# Mutating a nanobody against a nucleotidyltransferase domain-containing protein

The target was a nucleotidyltransferase domain-containing protein from Chloroflexota.

Target sequence: MQKRRTQLEAKFGRAWQVAEQGAALLKSEFGAERVAVFGSLLAPNLFHHRSDVDLAVWGLPEDDYFRAVGRLQSLDGQISVDLVVVEMASPRLQKKIAHEGKLL

Starting nanobody, numbered sequentially along the chain: QVQLQESGGGLVQAGGSLRLSCAASGRTSSIYAVGWFRQAPGKEREFVATISFSSGSTYYTDSVKGRFTISRDNAKNTVYLQMNSLKPDDTAVYYCAALLLLGRVSADEPQIIYWGQGTQVTVSS

Backbone model:
Amino acid sequence: MQKRRTQLEAKFGRAWQVAEQGAALLKSEFGAERVAVFGSLLAPNLFHHRSDVDLAVWGLPEDDYFRAVGRLQSLDGQISVDLVVVEMASPRLQKKIAHEGKLL
Amino acid sequence: QVQLQESGGGLVQAGGSLRLSCAASGRTSSIYAVGWFRQAPGKEREFVATISFSSGSTYYTDSVKGRFTISRDNAKNTVYLQMNSLKPDDTAVYYCAALLLLGRVSADEPQIIYWGQGTQVTVSS
């Protein structure tokens, strides 16, 4: 129990590092206008060992989507990153990001 | 809507080659890019390679550069992944994904990224 809790805390910290590294990478390499984190990183009590890092991006060129996914997923072999291009997201997801997201 | 069907997987010895196919059907004129992903047991799905339909540009994850080649046959709506010098670490289910062009997708389109069902690649030592 204690060992599992310590491992989860370490993973949460690493996931936040991946989110911040991902935001910087999206802005610097891909020219993204804005990046936000949403989902379980913003709610530590919902974060678990299989949780993804959820990033929302504005201003990512369409031609670069899968390349950006590839760069993000190479940041850490054990932390999965989901990338949402906000301009392409459903209205429901856009509202969730607007209400719950944290700009990086 | 777009449907994607992967094929060409199988069992191969290390050092061998396989060619995967991703055949697209349905409203394929809206496809802007295709990507290949793979998922090994107990691991997260990871990006492998992509090709842009507008520019023809390709991009590969570092672990497959120089060994894998993504290509497109425009006449057949098919994207290929030629996998050479295969290693046991390449063992995974391989998925293709299609990104539909924003603004050419109708209001009735339920999603802009479509995934195939996957094809197994097993590389034995």

All structures and outcomes here came from computed predictions of the interface, and no affinity was measured.

## Variant 1

S52R, I112A and I113D were strongly disfavored by the calculation. Nanobody S52, in CDR2, had hydrogen-bonded to target D63. In CDR3, I113 had rested against target Y65, while I112 had no stable partner. Arginine might seem a natural match for aspartate, but the variant could not be placed reliably on the target, so its new contacts were unknown.

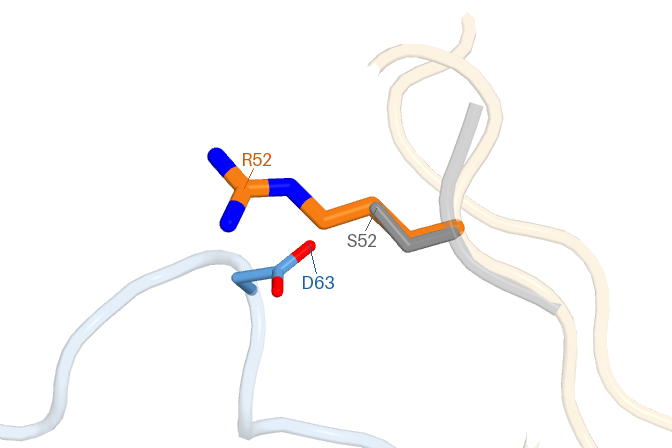
S52R near target D63, overlaid on the earlier design's pose, with the old side chain gray, the new one orange and the target blue. Here and below, any dashes link polar atoms that lie close in one sampled model; the text follows the consensus of the predictions, so the two can differ.

## Variant 2

S52R with I112V made the modelled interaction much weaker than in the starting design. Keeping nanobody I113 and changing position 112 more gently did not restore a dependable pose. This cast suspicion on R52, perhaps too long for the space from which serine reached target D63.

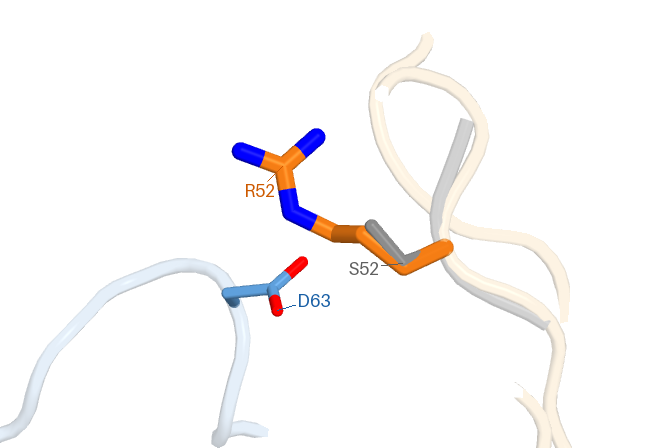
S52R beside target D63, with the variant placed on the earlier pose.

## Variant 3

The calculation heavily disfavored A97I and L99V. In CDR3, A97 had packed against target F66, and L99 against target Y65, F66 and M88. Both replacements were hydrophobic, yet no clear binding arrangement emerged. Isoleucine and valine branch close to the backbone, which may have crowded the target's aromatic rings.

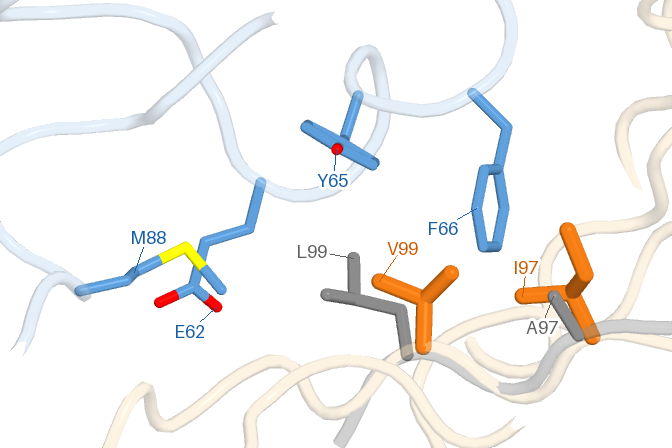
L99V and A97I on the earlier pose, with target E62, Y65, F66 and M88.

## Variant 4

With S52A and L102V, the modelled interaction got weaker. Lacking a hydroxyl, nanobody A52 only grazed target D63 where serine had formed a hydrogen bond. Nanobody L102 had packed against target M88, whereas the shorter valine just brushed M88 and S90. Either loss could have contributed.

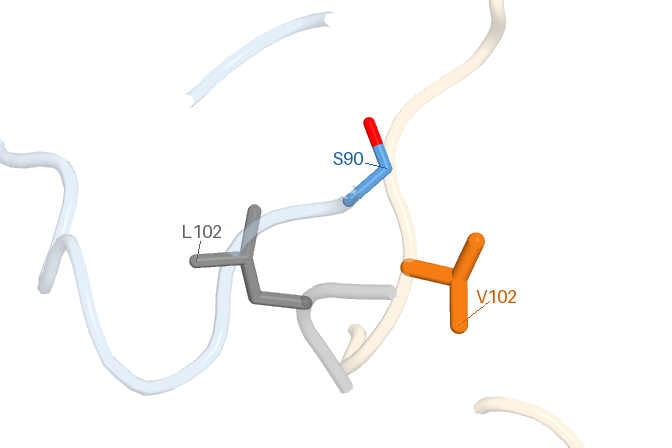
L102V near target S90, with the old binder overlaid on the new pose.

## Variant 5

G35I and S55K left the modelled interaction far weaker, with no trustworthy pose. Nanobody G35 had lightly touched target F66, and there may have been little room for isoleucine. Nanobody S55 had hydrogen-bonded to target D63, a geometry that lysine might not reproduce despite its complementary charge. The starting design remained the baseline.

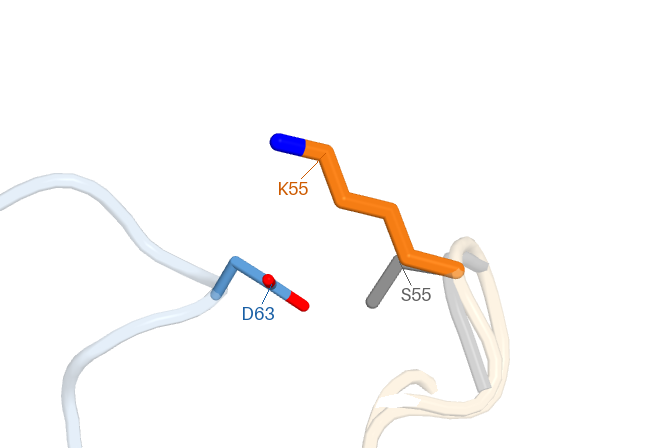
S55K and target D63, with the variant set on the earlier pose.

## Variant 6

L99A and P110E were favored by the calculation. Nanobody A99 gave up target M88 but still packed against Y65 and F66, and nanobody I113 gained packing against target V69. Neither proline nor glutamate at 110 made a stable contact. CDR3 may have settled differently, though neither mutation could be credited alone. Both entered the baseline.

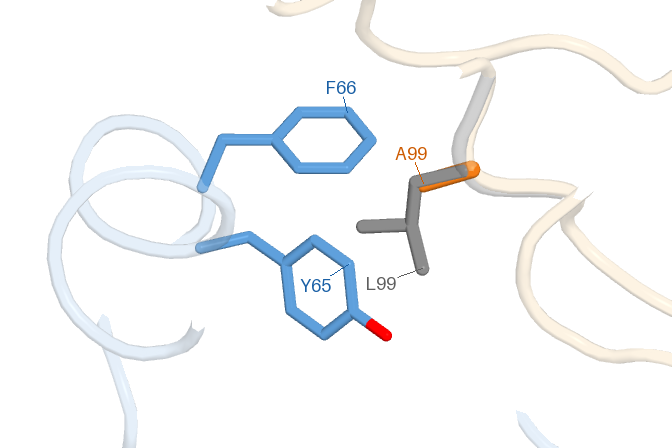
L99A beside target Y65 and F66, with the old binder overlaid on the new pose.

## Variant 7

S54Y and S55T were disfavored by the calculation relative to the new baseline. Nanobody T55 preserved the hydrogen bond to target D63, but Y54 merely packed against target E62, to which serine had hydrogen-bonded. A short hydroxyl side chain probably suited that carboxylate better than a large ring did.

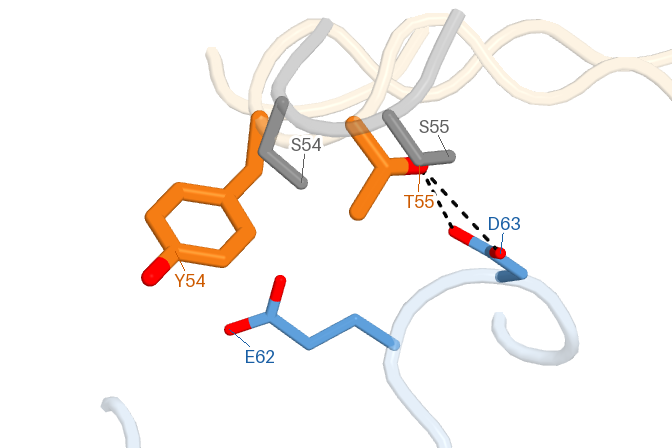
S55T and S54Y facing target E62 and D63.

## Variant 8

The modelled interaction weakened with S52L and I112L. Nanobody position 112 packed against target V84 both before and after. At 52, leucine lay against target D63 without serine's hydrogen bond. Neighboring bonds disappeared too: nanobody S54 to target E62, and nanobody S55 and S57 to target D63. A bulky nonpolar residue thus appeared to disturb the wider polar network of CDR2.

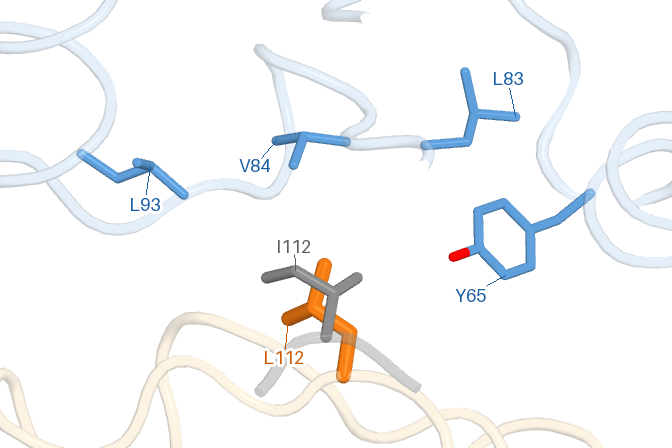
I112L among target Y65, L83, V84 and L93.

## Variant 9

Pairing V34M with S52L made the modelled interaction much weaker, and the pose became uncertain. Leucine again removed the hydroxyl that bonded to target D63. Nanobody V34 had only skimmed target F66, so any extra cost of methionine may have arisen from packing within the nanobody.

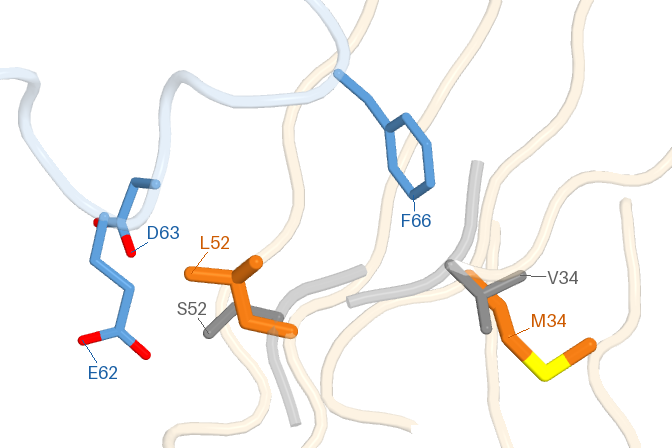
S52L and V34M with target E62, D63 and F66.

## Variant 10

S52D, Y59F and A107E were sharply disfavored by the calculation, which found no reliable placement. Aspartate put a negative charge where serine had bonded to target D63, making repulsion plausible. However, nanobody Y59 had packed against target R67 and A107 had brushed target R92, so their replacement could also have mattered.

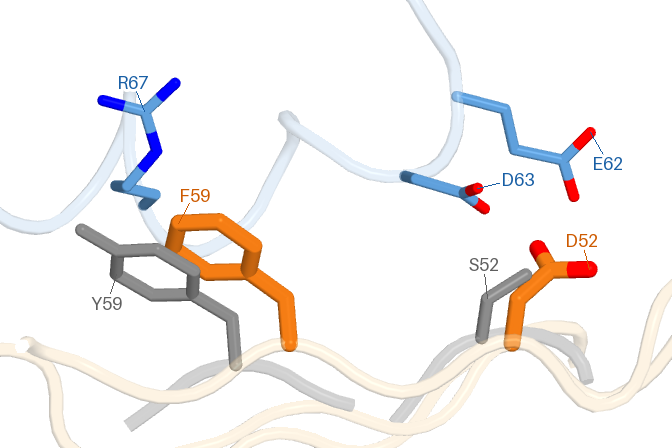
S52D and Y59F near target E62, D63 and R67.

## Variant 11

After A99I, L102Q and A107H, the modelled interaction was far weaker and its geometry unresolved. Nanobody A99 had sat against target Y65 and F66. Nanobody L102 had only grazed target M88, S90 and L93, as A107 had target R92. Together with variant 3, this hinted that branching near the backbone fitted poorly at 99, although neither variant isolated it.

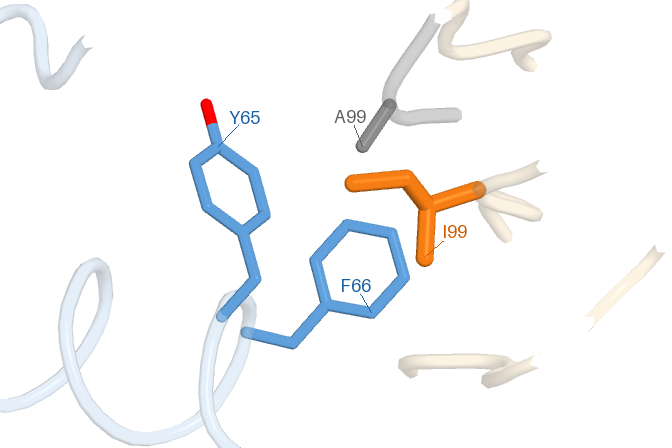
A99I next to target Y65 and F66.

## Variant 12

The calculation disfavored A33G with Y59H. Without its methyl group, nanobody position 33 scarcely reached target F66. Histidine at 59 lost tyrosine's packing against target R67 and found no lasting substitute. Both smaller residues seemed to leave useful target surface uncovered.

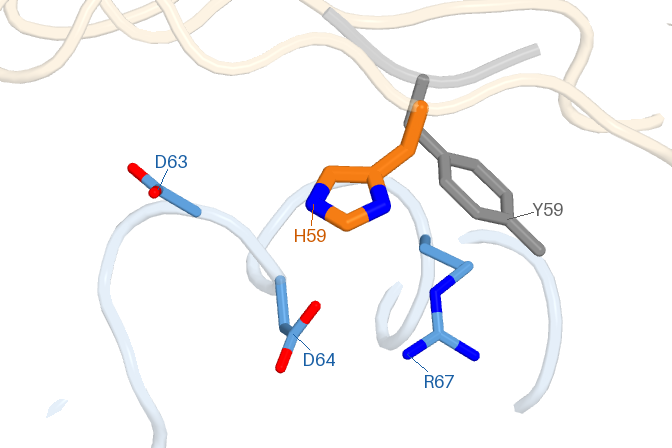
Y59H with target D63, D64 and R67.

## Variant 13

V105S, I112V and I113Y greatly weakened the modelled interaction, leaving no credible pose. Nanobody I113 had fitted against target Y65, F66 and V69, a space that tyrosine may have overfilled. Shortening I112 could also have cost packing against target V84, whereas V105 had no stable target contact to lose.

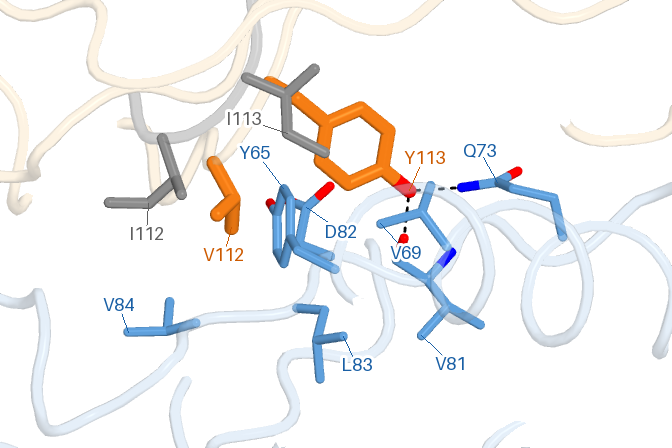
I113Y and I112V amid target residues including Y65, V69, Q73 and V84.

## Variant 14

The combination of S52L, S55T and L101T was strongly disfavored by the calculation. Both nanobody serines had hydrogen-bonded to target D63, and L101 had packed against target M88. The new contacts could not be determined. Since T55 had kept its bond in variant 7, the other mutations were likelier causes.

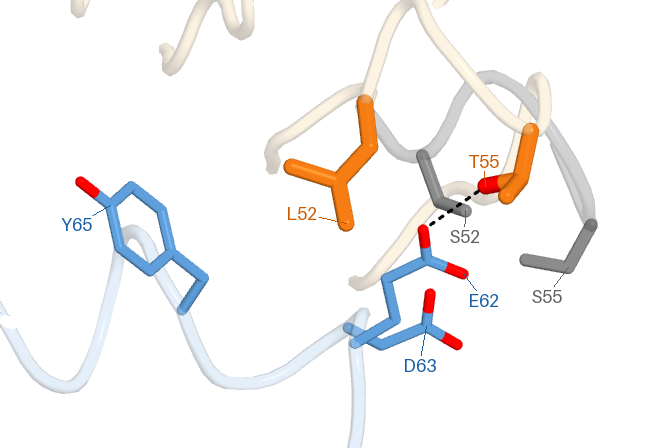
S52L and S55T near target E62, D63 and Y65.

## Variant 15

With R104D and I113T, the modelled interaction got stronger. Nanobody I113 had packed against target Y65, F66 and V69. Threonine, which carries both a methyl and a hydroxyl, retained F66 packing and hydrogen-bonded to Y65, while nanobody framework residue F37 took up contact with V69.

Nanobody R104 had lacked a stable partner, and D104 lightly touched target R92, so the charge reversal may also have helped. Both mutations joined L99A and P110E in the baseline.

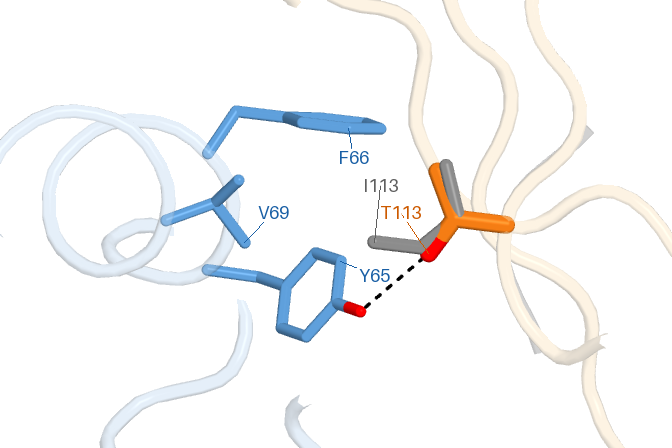
I113T beside target Y65, F66 and V69.

## Variant 16

S52K and A97N produced a much weaker modelled interaction than the updated baseline, with no dependable orientation. Like arginine earlier, lysine may have been too long to replace serine's bond to target D63. Asparagine added bulk and polarity where nanobody A97 had met the nonpolar ring of target F66.

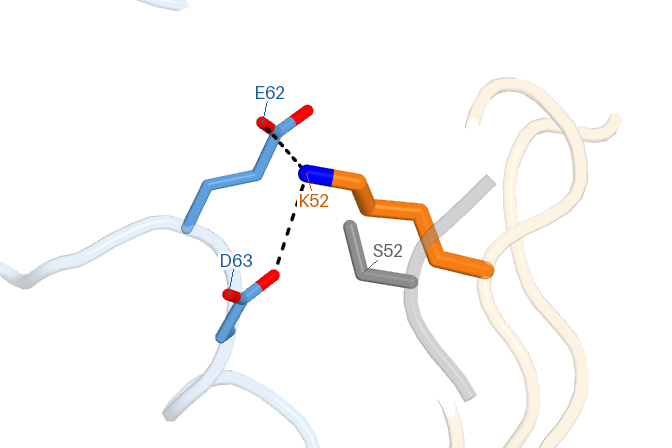
S52K facing target E62 and D63.

## Variant 17

The calculation heavily disfavored S52K with A98P and did not settle on a pose. The serine that bonded to target D63 was again removed. Nanobody A98 had hardly touched target F66, but proline restricts the backbone and lacks an amide hydrogen, so it might have distorted the base of CDR3.

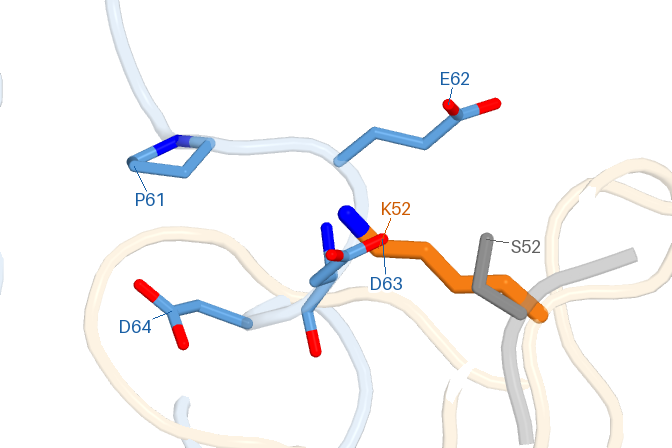
S52K on the earlier pose, with target P61, E62, D63 and D64.

## Variant 18

A33L, Y59R and A99L were favored by the calculation. Nanobody L33 extended alanine's packing on target F66 to include E62 and Y65. Where nanobody Y59 had packed against target D63 and R67, arginine formed salt bridges with D63 and D64, despite lying near the positive R67. Restored nanobody L99 packed against target Y65 and F66, as alanine had.

The surrounding contacts shifted as well. Nanobody Y32, S52 and S55 gained hydrogen bonds to target E62, while S52 lost its bond to D63 and S54 its bond to E62. Nanobody F37 no longer packed against target V69. Broader packing and charge pairing plausibly outweighed these losses, and all three mutations were carried into the baseline.

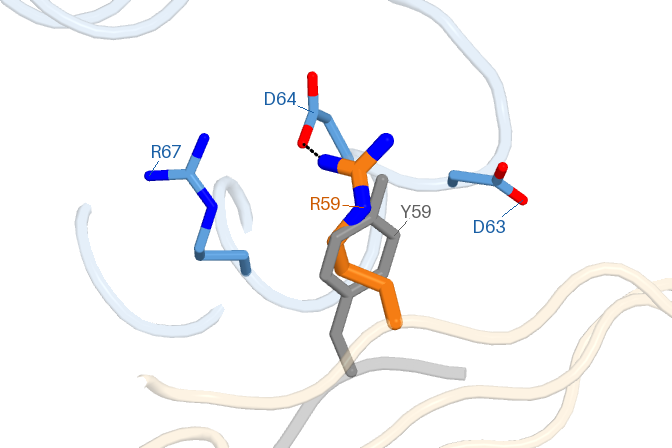
Y59R among target D63, D64 and R67.

## Variant 19

G35R and S52P made the modelled interaction far weaker, and no reliable complex emerged. Arginine introduced a large charged group where nanobody G35 had just reached target F66. Proline removed the hydroxyl that now bonded to target E62 and may have bent CDR2. Neither mutation was kept.

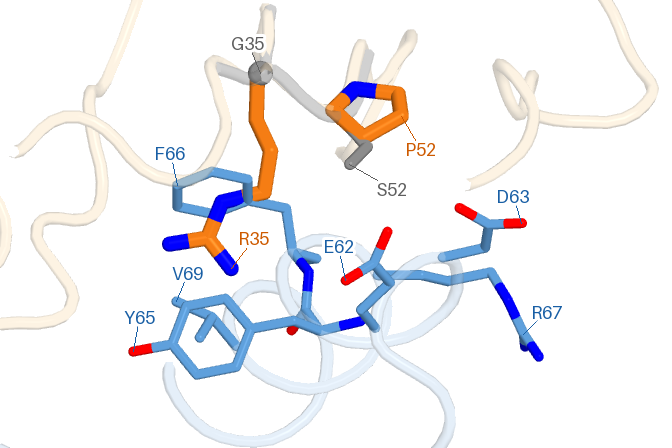
G35R and S52P on the earlier pose, with target E62, D63, Y65, F66, R67 and V69.

## What the predictions favored

The best design was variant 18: QVQLQESGGGLVQAGGSLRLSCAASGRTSSIYLVGWFRQAPGKEREFVATISFSSGSTRYTDSVKGRFTISRDNAKNTVYLQMNSLKPDDTAVYYCAALLLLGDVSADEEQITYWGQGTQVTVSS

It carried A33L, Y59R, R104D, P110E and I113T, with position 99 back at leucine. Its interface was confidently predicted, and its modelled interaction was much stronger than that of the starting design.

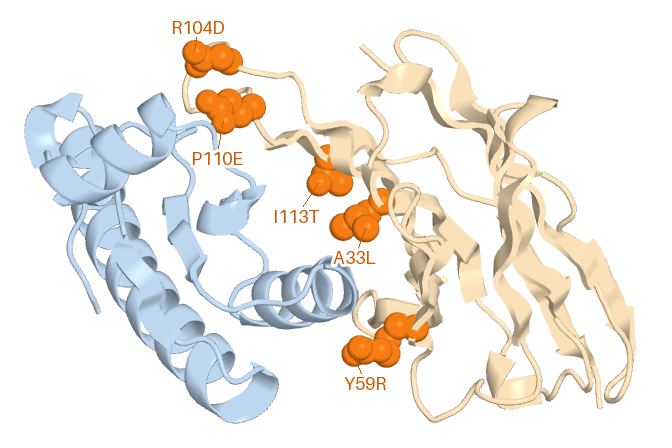
The whole final complex, with the target pale blue, the binder pale orange and side chains that differ from the start as orange spheres.

The predictions favored a close, mostly hydrophobic fit around target Y65 and F66. Nanobody L33, F37, F47, A97 and L99 supplied it, with T113 combining packing and a hydrogen bond. Position 99 accommodated either alanine or leucine.

At the target's acidic E62, D63 and D64, they favored hydrogen-bond donors and a well-placed positive charge: nanobody Y32, small serines at 52, 55 and 57, and arginine at 59. Further along the final interface, nanobody E110 hydrogen-bonded to target S90, Q111 to the backbone of target V85, and the V105 backbone to target R92, although the worth of these bonds was never isolated.

The calculation disfavored every variant that replaced nanobody S52, even with a charge complementary to the target. It also disfavored variants with larger residues at 35 or 97, valine or isoleucine at 99, or tyrosine or aspartate at 113. Because mutations always came in groups, these were patterns rather than single-residue rules. Overall, the predictions favored keeping nanobody positions 35, 52 and 97 small while adding hydrophobic reach at 33 and positive charge at 59.